# Minibinder substitutions against a Bacillaceae S1 domain

A phenylalanine on a loop, surrounded by binder side chains, is the most distinctive residue of this site on an S1 RNA-binding domain-containing protein from Bacillaceae. Every structure and binding effect described here is computed rather than measured.

Target sequence: DVVEGTVQRLTDFGAFANVGGVDGLVHISRISHERVEQPSEVLEQAQKVKVKVISVDADKQRISLSIKAAQPGPWENVAGEIKVG

Starting minibinder, 70 residues: SPENEMIIDMPLEYLEELAKQGKIPSPESIPDLVELVRKIRKEGFEVLEQEIVRDLDGELVFRVIIREAN

Computed backbone of the complex, before any changes:
């Protein structure tokens, strides 16, 4: 369930992204496979990102997101060329 | 929307071994979780709920529900 979101705000603990009109947060540890100290190292406001919804509260329509989980692992679609069938 | 409530899921994979032993301490005694809550409040959010749970993929996470304070 990978969808496109738009980065709305960067904080010390993560990045807010809007997905189809719903705001969610990507915790800083879920932004990149490499550790980052702050989200602005790899993200900027208004950036389009692929995210996976990792938590849903359907009663209150709240979601949590991961950028890391929406990307291939080190051995999958890295640069779109490394794939072992 | 007027209810700007959001879910933060902080991964706790490094605590999986403790979780398997049934020894996860309370969130208030885990420094990384205390630090996350402090950062959230410093940014101007209220913490409405916090708990350690497993997410949709079965990963152990610290889940925090937040709302902008003003």
């Amino acid at each position: 369930d990978v969808v496109e979101g738009t980065v709305q705000r960067l904080t010390d603990f993560g990045a807010f992204a809007n997905v189809g009109g719903v705001d969610g947060l990507v915790h800083i540890s879920r932004i990149s496979h490499e550790r980052v100290e702050q989200p602005s190292e790899v993200l900027e406001q208004a950036q389009k990102v692929k995210v996976k919804v990792i938590s849903v509260d359907a009663d209150k329509q709240r979601i949590s997101l991961s950028i890391k989980a929406a990307q291939p692992g080190p051995w999958e679609n890295v640069a779109g060329e490394i794939k072992v069938g | 929307s007027p209810e700007n409530e959001m879910i933060i899921d902080m991964p706790l994979e490094y605590l999986e071994e403790l979780a398997k032993q049934g020894k996860i301490p309370s969130p208030e005694s885990i420094p990384d979780l205390v630090e996350l809550v402090r950062k959230i409040r410093k940014e101007g959010f209220e913490v409405l709920e916090q708990e350690i749970v497993r997410d949709l993929d079965g990963e152990l996470v610290f889940r925090v529900i937040i709302r902008e304070a003003n």

That residue, target Phe13, initially meets binder Ile8, Phe45 and the second helix. The binder's first strand lies across target Phe16, Leu25, His27 and Ser64, while its acidic side chains pair with target Arg9, Arg30, Lys52 and Arg62. Each variant carries substitutions in the binder and is compared with its parent, the best design so far.

1. Glu43Leu, Asp55Glu and Val61Leu are predicted to weaken binding. In the parent, Glu43 and Asp55 form salt bridges with target Arg9 and Arg30, respectively, and Val61 grazes Arg30. The variant cannot be placed reliably on the target. Leucine removes one charge and glutamate repositions another, so disturbed ion pairing is a possible cause.

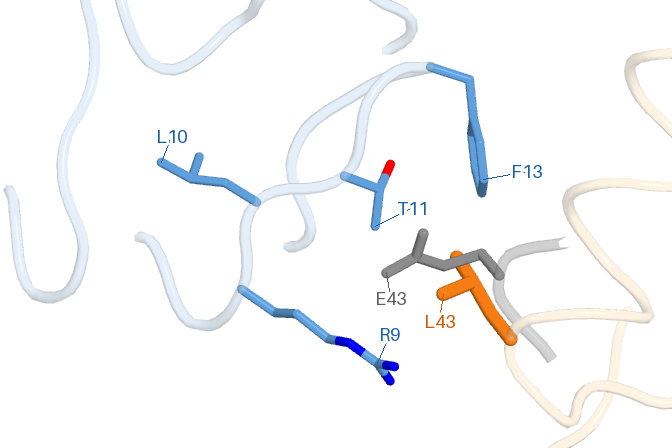
Glu43Leu near target Arg9, Thr11 and Phe13, with the old side chain gray, the new one orange and target residues blue. Here and below, any dashes link polar atoms that lie close in one sampled model; the text goes by what most predictions agree on, which may be fewer bonds.

2. Ser1Gly, Ser29Glu and Ile65Thr have a positive predicted effect and are carried forward. Gly1 now brushes target Lys60 and Gln61, Glu29 makes no lasting contact, and Thr65 touches target Arg62 more lightly than isoleucine does. Elsewhere, binder Met6 gains packing against target Gly24 and Leu25, and binder Glu43 hydrogen-bonds to the backbone of target Asp12. The binder may be better seated, though no single substitution can take the credit.

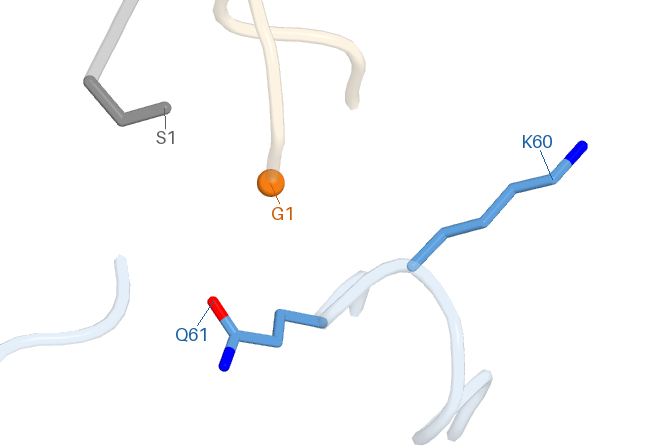
Ser1Gly near target Lys60 and Gln61, with the old binder laid onto the new pose.

3. Asp9Ser with Lys42Asn is computed to be unfavorable. Ser9 keeps the backbone hydrogen bond to target Arg30 but loses aspartate's hydrogen bond to target Ser55 and its packing against Ser64. Asn42 gives up only a glancing contact with target Asp12. Serine may be too short to bridge this polar patch.

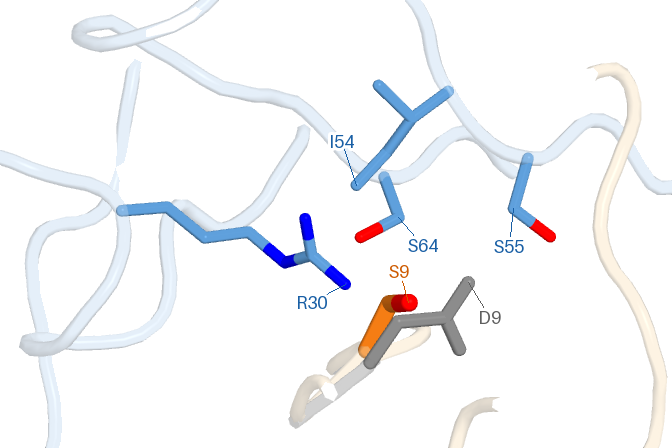
Asp9Ser beside target Arg30, Ser55 and Ser64.

4. Leu36Met and Glu68Asp are expected to reduce affinity greatly. The parent's Leu36 rests against target Phe13 and His27, and its Glu68 pairs with target Arg9. No dependable model of the new complex emerges. Aspartate retains the charge but may lack the reach, while flexible methionine may fit the two rings less well.

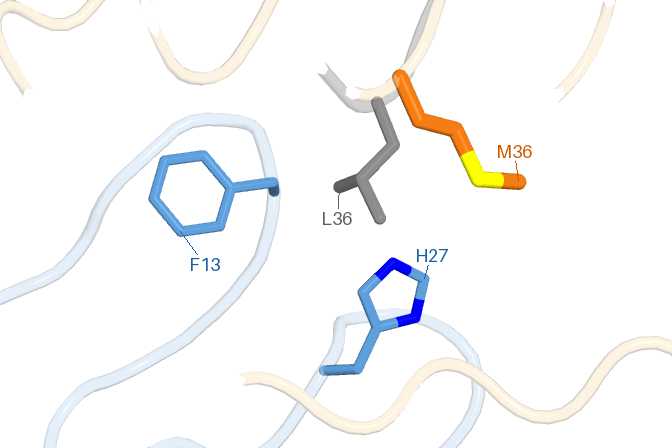
Leu36Met beside target Phe13 and His27.

5. For Met6Val with Ile40Leu, the predicted effect is strongly negative. Met6 in the parent stretches across target Phe16, Asp23, Gly24 and Leu25, and Ile40 meets target Phe13. The new contacts are uncertain, but short, branched valine probably cannot cover the same surface, and leucine changes the shape presented to the ring.

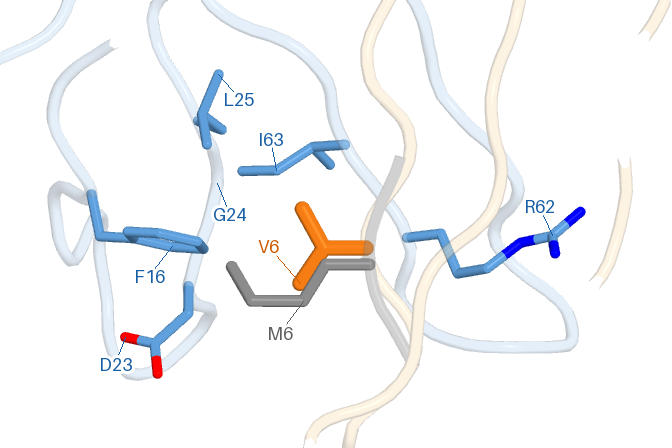
Met6Val with target Phe16, Asp23, Gly24 and Leu25.

6. Glu35Arg, Glu59Lys and Arg67Glu are predicted to strengthen binding, and this variant becomes the parent. These charge reversals lie in the second helix and third strand, and none has a persistent target contact before or after. The contacts do not explain the gain.

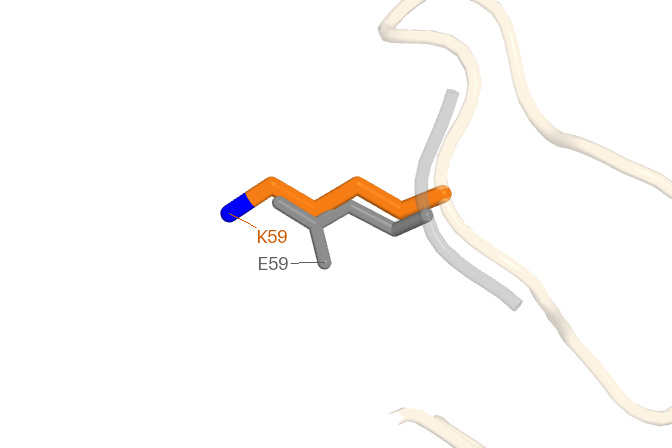
Glu59Lys, with no target residue close enough to draw.

7. Ile7Gly, Lys39Phe and Glu68Tyr are computed to be highly unfavorable. In the parent, Ile7 lies against target Arg62, Ile63 and Ser64, Lys39 skims target Phe13, and Glu68 pairs with target Arg9. The variant's placement is unresolved. Glycine removes a packing side chain and may loosen the first strand, and tyrosine cannot supply the salt bridge.

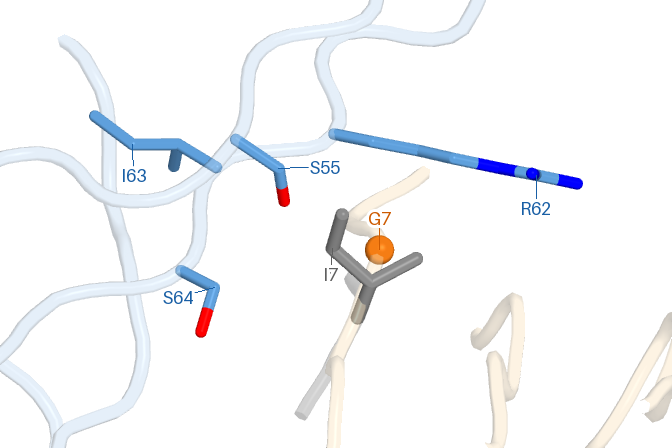
Ile7Gly near target Ser55, Arg62, Ile63 and Ser64.

8. Together, Ile7Glu, Leu36Met and Arg63Gly are predicted to weaken binding sharply. They alter the parent's packing against target Arg62 to Ser64 and against Phe13 and His27, and remove the arginine that hydrogen-bonds to target Ser55. Without a trustworthy bound structure, any of these could be responsible. An acid placed near target Arg62 evidently does not compensate.

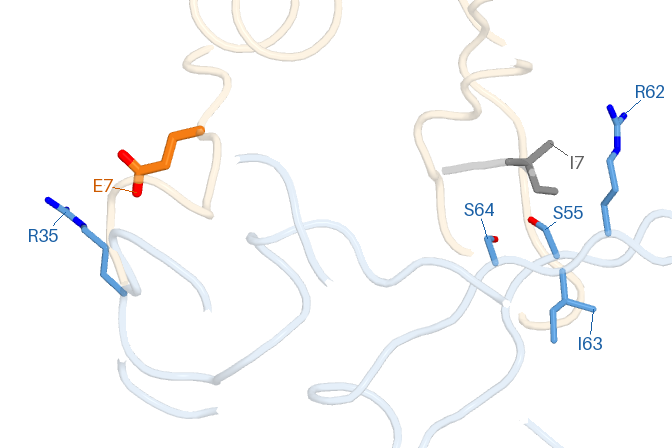
Ile7Glu near target Arg62, Ile63 and Ser64, with the variant laid onto the parent's pose.

9. Leu56Pro, Arg63Leu and Glu68Gln have a large negative predicted effect. The binder loop at position 56 loses its backbone-to-backbone hydrogen bond with target Ile54 and now contacts target Ser55 and Val56, perhaps because proline restricts the backbone and lacks an amide hydrogen. Leu63 trades the hydrogen bond to target Ser55 for packing against Val56, and Gln68 only grazes target Arg9. Binder Asp9 gains a salt bridge with target Arg30, but binder Glu5 loses its bridge with target Arg62.

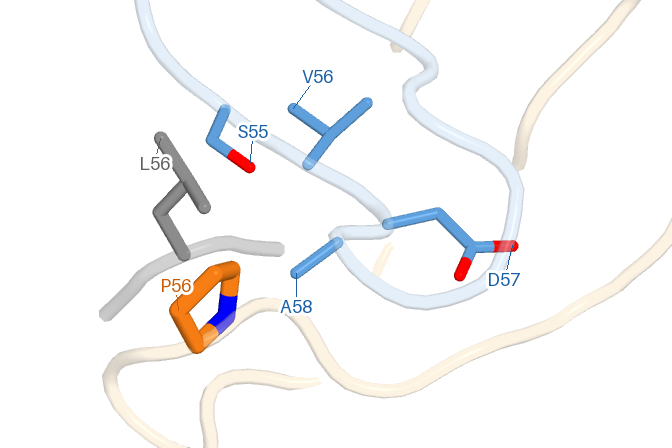
Leu56Pro near target Ser55 and Val56, with the old binder laid onto the new pose.

10. Leu56Tyr and Ile66Tyr are expected to reduce affinity substantially. The parent's Leu56 sits against target Ile54 and Ser55, and its Ile66 against target Phe13 and Leu25. The variant finds no well-defined position, possibly because the larger rings crowd spaces fitted to aliphatic side chains.

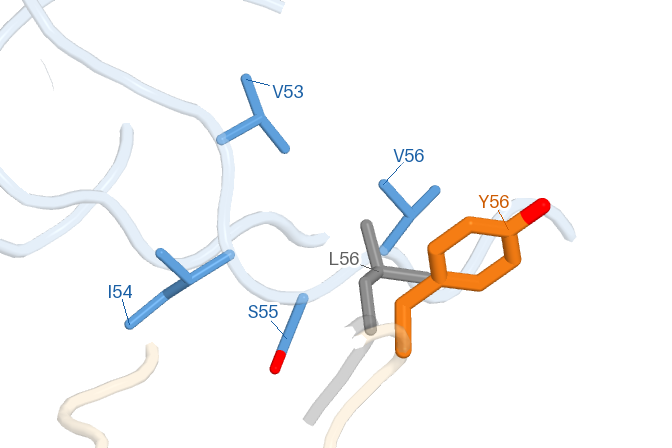
Leu56Tyr along target Val53 to Val56, with the variant laid onto the parent's pose.

11. The combination of Ile40Val, Asp55Thr and Ile66Val is computed to be very unfavorable. Both parent isoleucines contact target Phe13, whereas Asp55 has only faint contacts with target Arg30, Ile54 and Ser55. The new interface cannot be read with confidence, but trimming both isoleucines could leave the ring poorly covered.

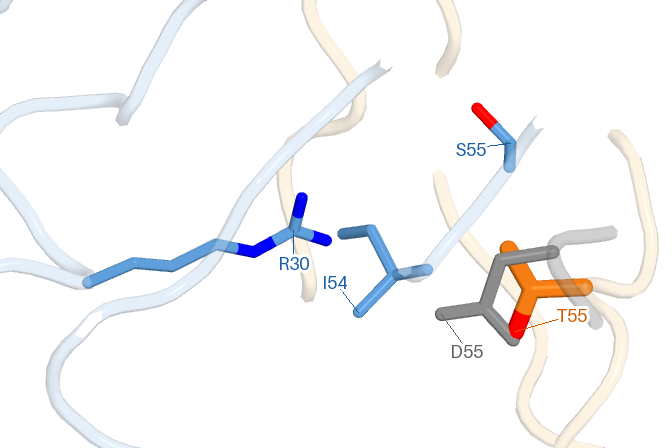
Asp55Thr near target Arg30, Ile54 and Ser55.

12. Ile40Val with Glu43Val is predicted to weaken binding markedly. Both valines still meet target Phe13, but position 43 loses its hydrogen bond to the backbone of target Asp12. Binder Met6, Leu36 and Ile66 also lose contact with target Leu25, His27 and Phe13, respectively. These losses seem to outweigh any relief from removing a negative charge near Asp12, as well as new polar contacts with target Arg30 and Arg62.

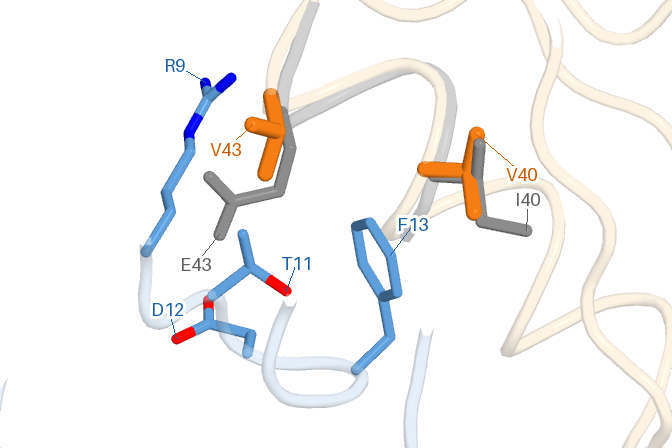
Glu43Val and Ile40Val with target Arg9, Thr11, Asp12 and Phe13.

13. With Pro11Val, Glu43Leu and Asp57Ile, the predicted effect is strongly negative. In the parent, Pro11 rests against target Ser29 and Arg30, Glu43 bonds to the backbone of target Asp12, and Asp57 pairs with target Lys52. No reliable complex is obtained, which may reflect the inability of hydrocarbon side chains to replace those polar links.

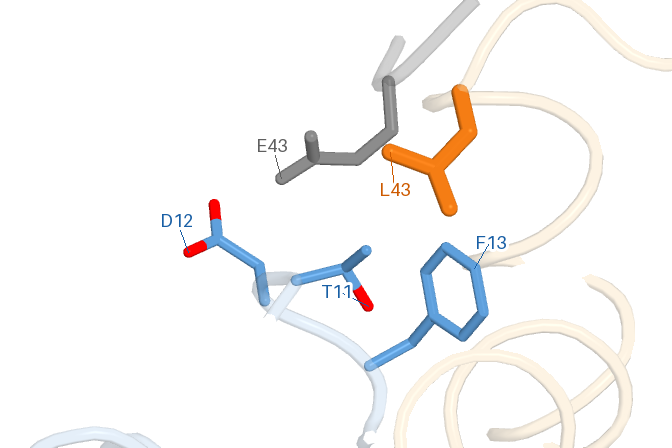
Glu43Leu near target Thr11, Asp12 and Phe13, with the variant laid onto the parent's pose.

14. Ile8Pro, Asp9Glu and Leu56Gly are expected to reduce affinity severely. The parent's Ile8 contacts target Phe13, Leu25 and His27, its Asp9 hydrogen-bonds to target Arg30, Ser55 and Ser64, and its Leu56 lies along target Ile54. How the variant would sit is unclear. Proline could distort the first strand, glutamate could overshoot the serines, and glycine offers no side chain for packing.

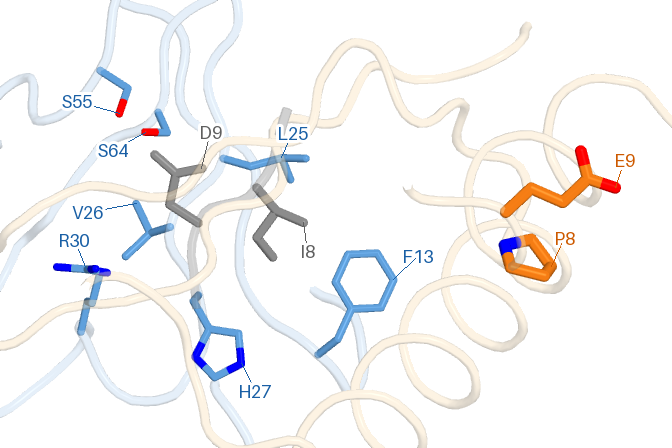
Asp9Glu and Ile8Pro near target Phe13, Leu25, His27, Ser55 and Ser64, with the variant laid onto the parent's pose.

15. Leu33Ala and Glu46Asn are expected to enhance affinity, and both are kept. Position 33 is in the second helix and position 46 in the second strand. Neither touches the target consistently in either design, so the contacts leave the improvement unexplained.

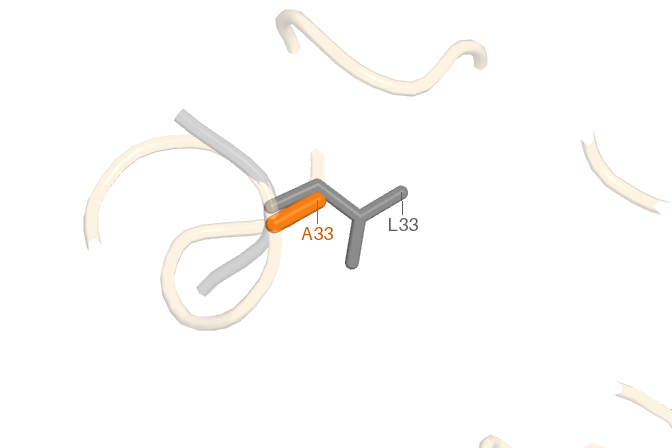
Leu33Ala, with no target residue near enough to show.

16. Glu43Ile, Asp55Val and Leu56Phe are computed to be highly unfavorable. The parent's Glu43 and Leu56 hydrogen-bond to the target backbone at Asp12 and Ile54, while its Asp55 makes only light contact. The variant has no convincing bound arrangement. Lost polarity at position 43 and added bulk at position 56 are both plausible causes.

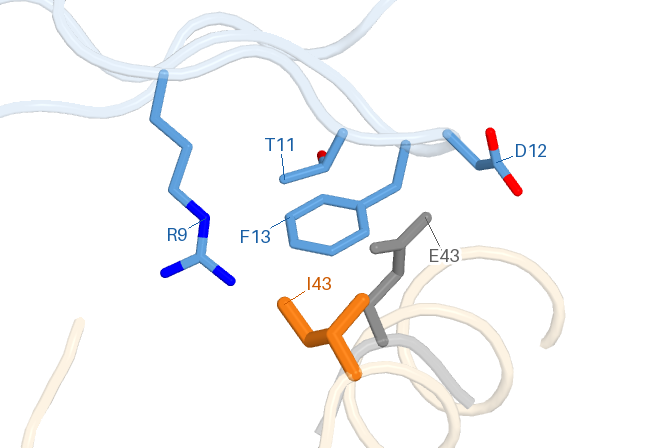
Glu43Ile with target Arg9, Thr11, Asp12 and Phe13.

17. Leu56Met with Asp57Ala is predicted to weaken binding greatly. Met56 preserves the backbone hydrogen bond to target Ile54 and the packing against Ile54 and Ser55, but Ala57 loses the salt bridge to target Lys52. That loss is the likelier cause, although the two substitutions are not tested separately.

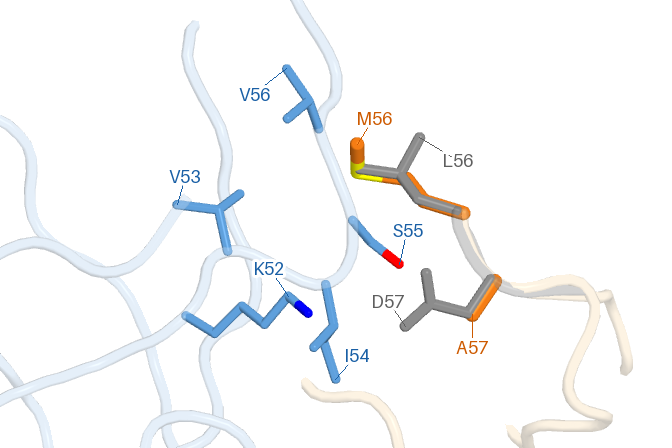
Leu56Met and Asp57Ala along target Lys52 to Val56.

## The best design

Variant 15 is the best overall, with a confidently modelled interface and far better predicted binding than the start. It carries Ser1Gly, Ser29Glu, Leu33Ala, Glu35Arg, Glu46Asn, Glu59Lys, Ile65Thr and Arg67Glu.

Final sequence: GPENEMIIDMPLEYLEELAKQGKIPSPEEIPDAVRLVRKIRKEGFNVLEQEIVRDLDGKLVFRVTIEEAN

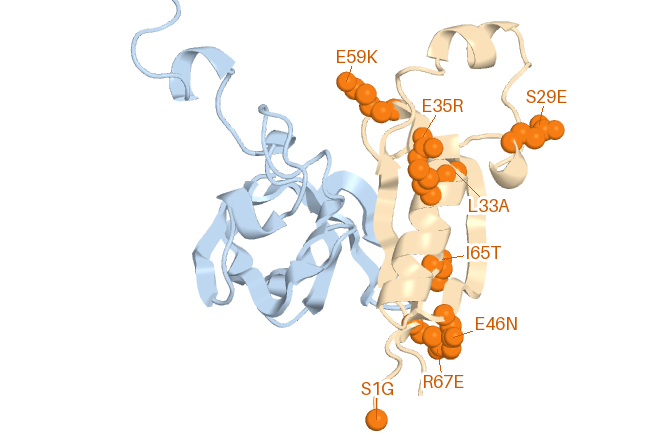
The final complex, with the target pale blue, the binder pale orange and side chains that differ from the start as orange spheres.

## What this target wants

The predictions favor a closely fitted hydrophobic surround for target Phe13, formed by binder Ile8, Leu36, Ile40, Phe45 and Ile66. In the binder's first strand, they favor a long nonpolar Met6 across target Phe16 and Leu25, a branched Ile7 against target Arg62 to Ser64, and Asp9 hydrogen-bonding to target Ser55 and Ser64.

Around that core, they favor acids at binder positions 5, 57 and 68, facing target Arg62, Lys52 and Arg9. Binder Glu43, Leu56 and Arg63 add hydrogen bonds to target Asp12, Ile54 and Ser55, respectively.

Because substitutions come in groups, preferences at single positions remain inferences. The predictions argue against hydrophobic replacements for binder Glu43 or Asp57, shortening or neutralizing Glu68, resizing the nonpolar contact residues, and placing glycine or proline in the stretches at positions 7, 8 and 56. The favored variants leave the main contact residues intact and mostly change positions with little or no target contact.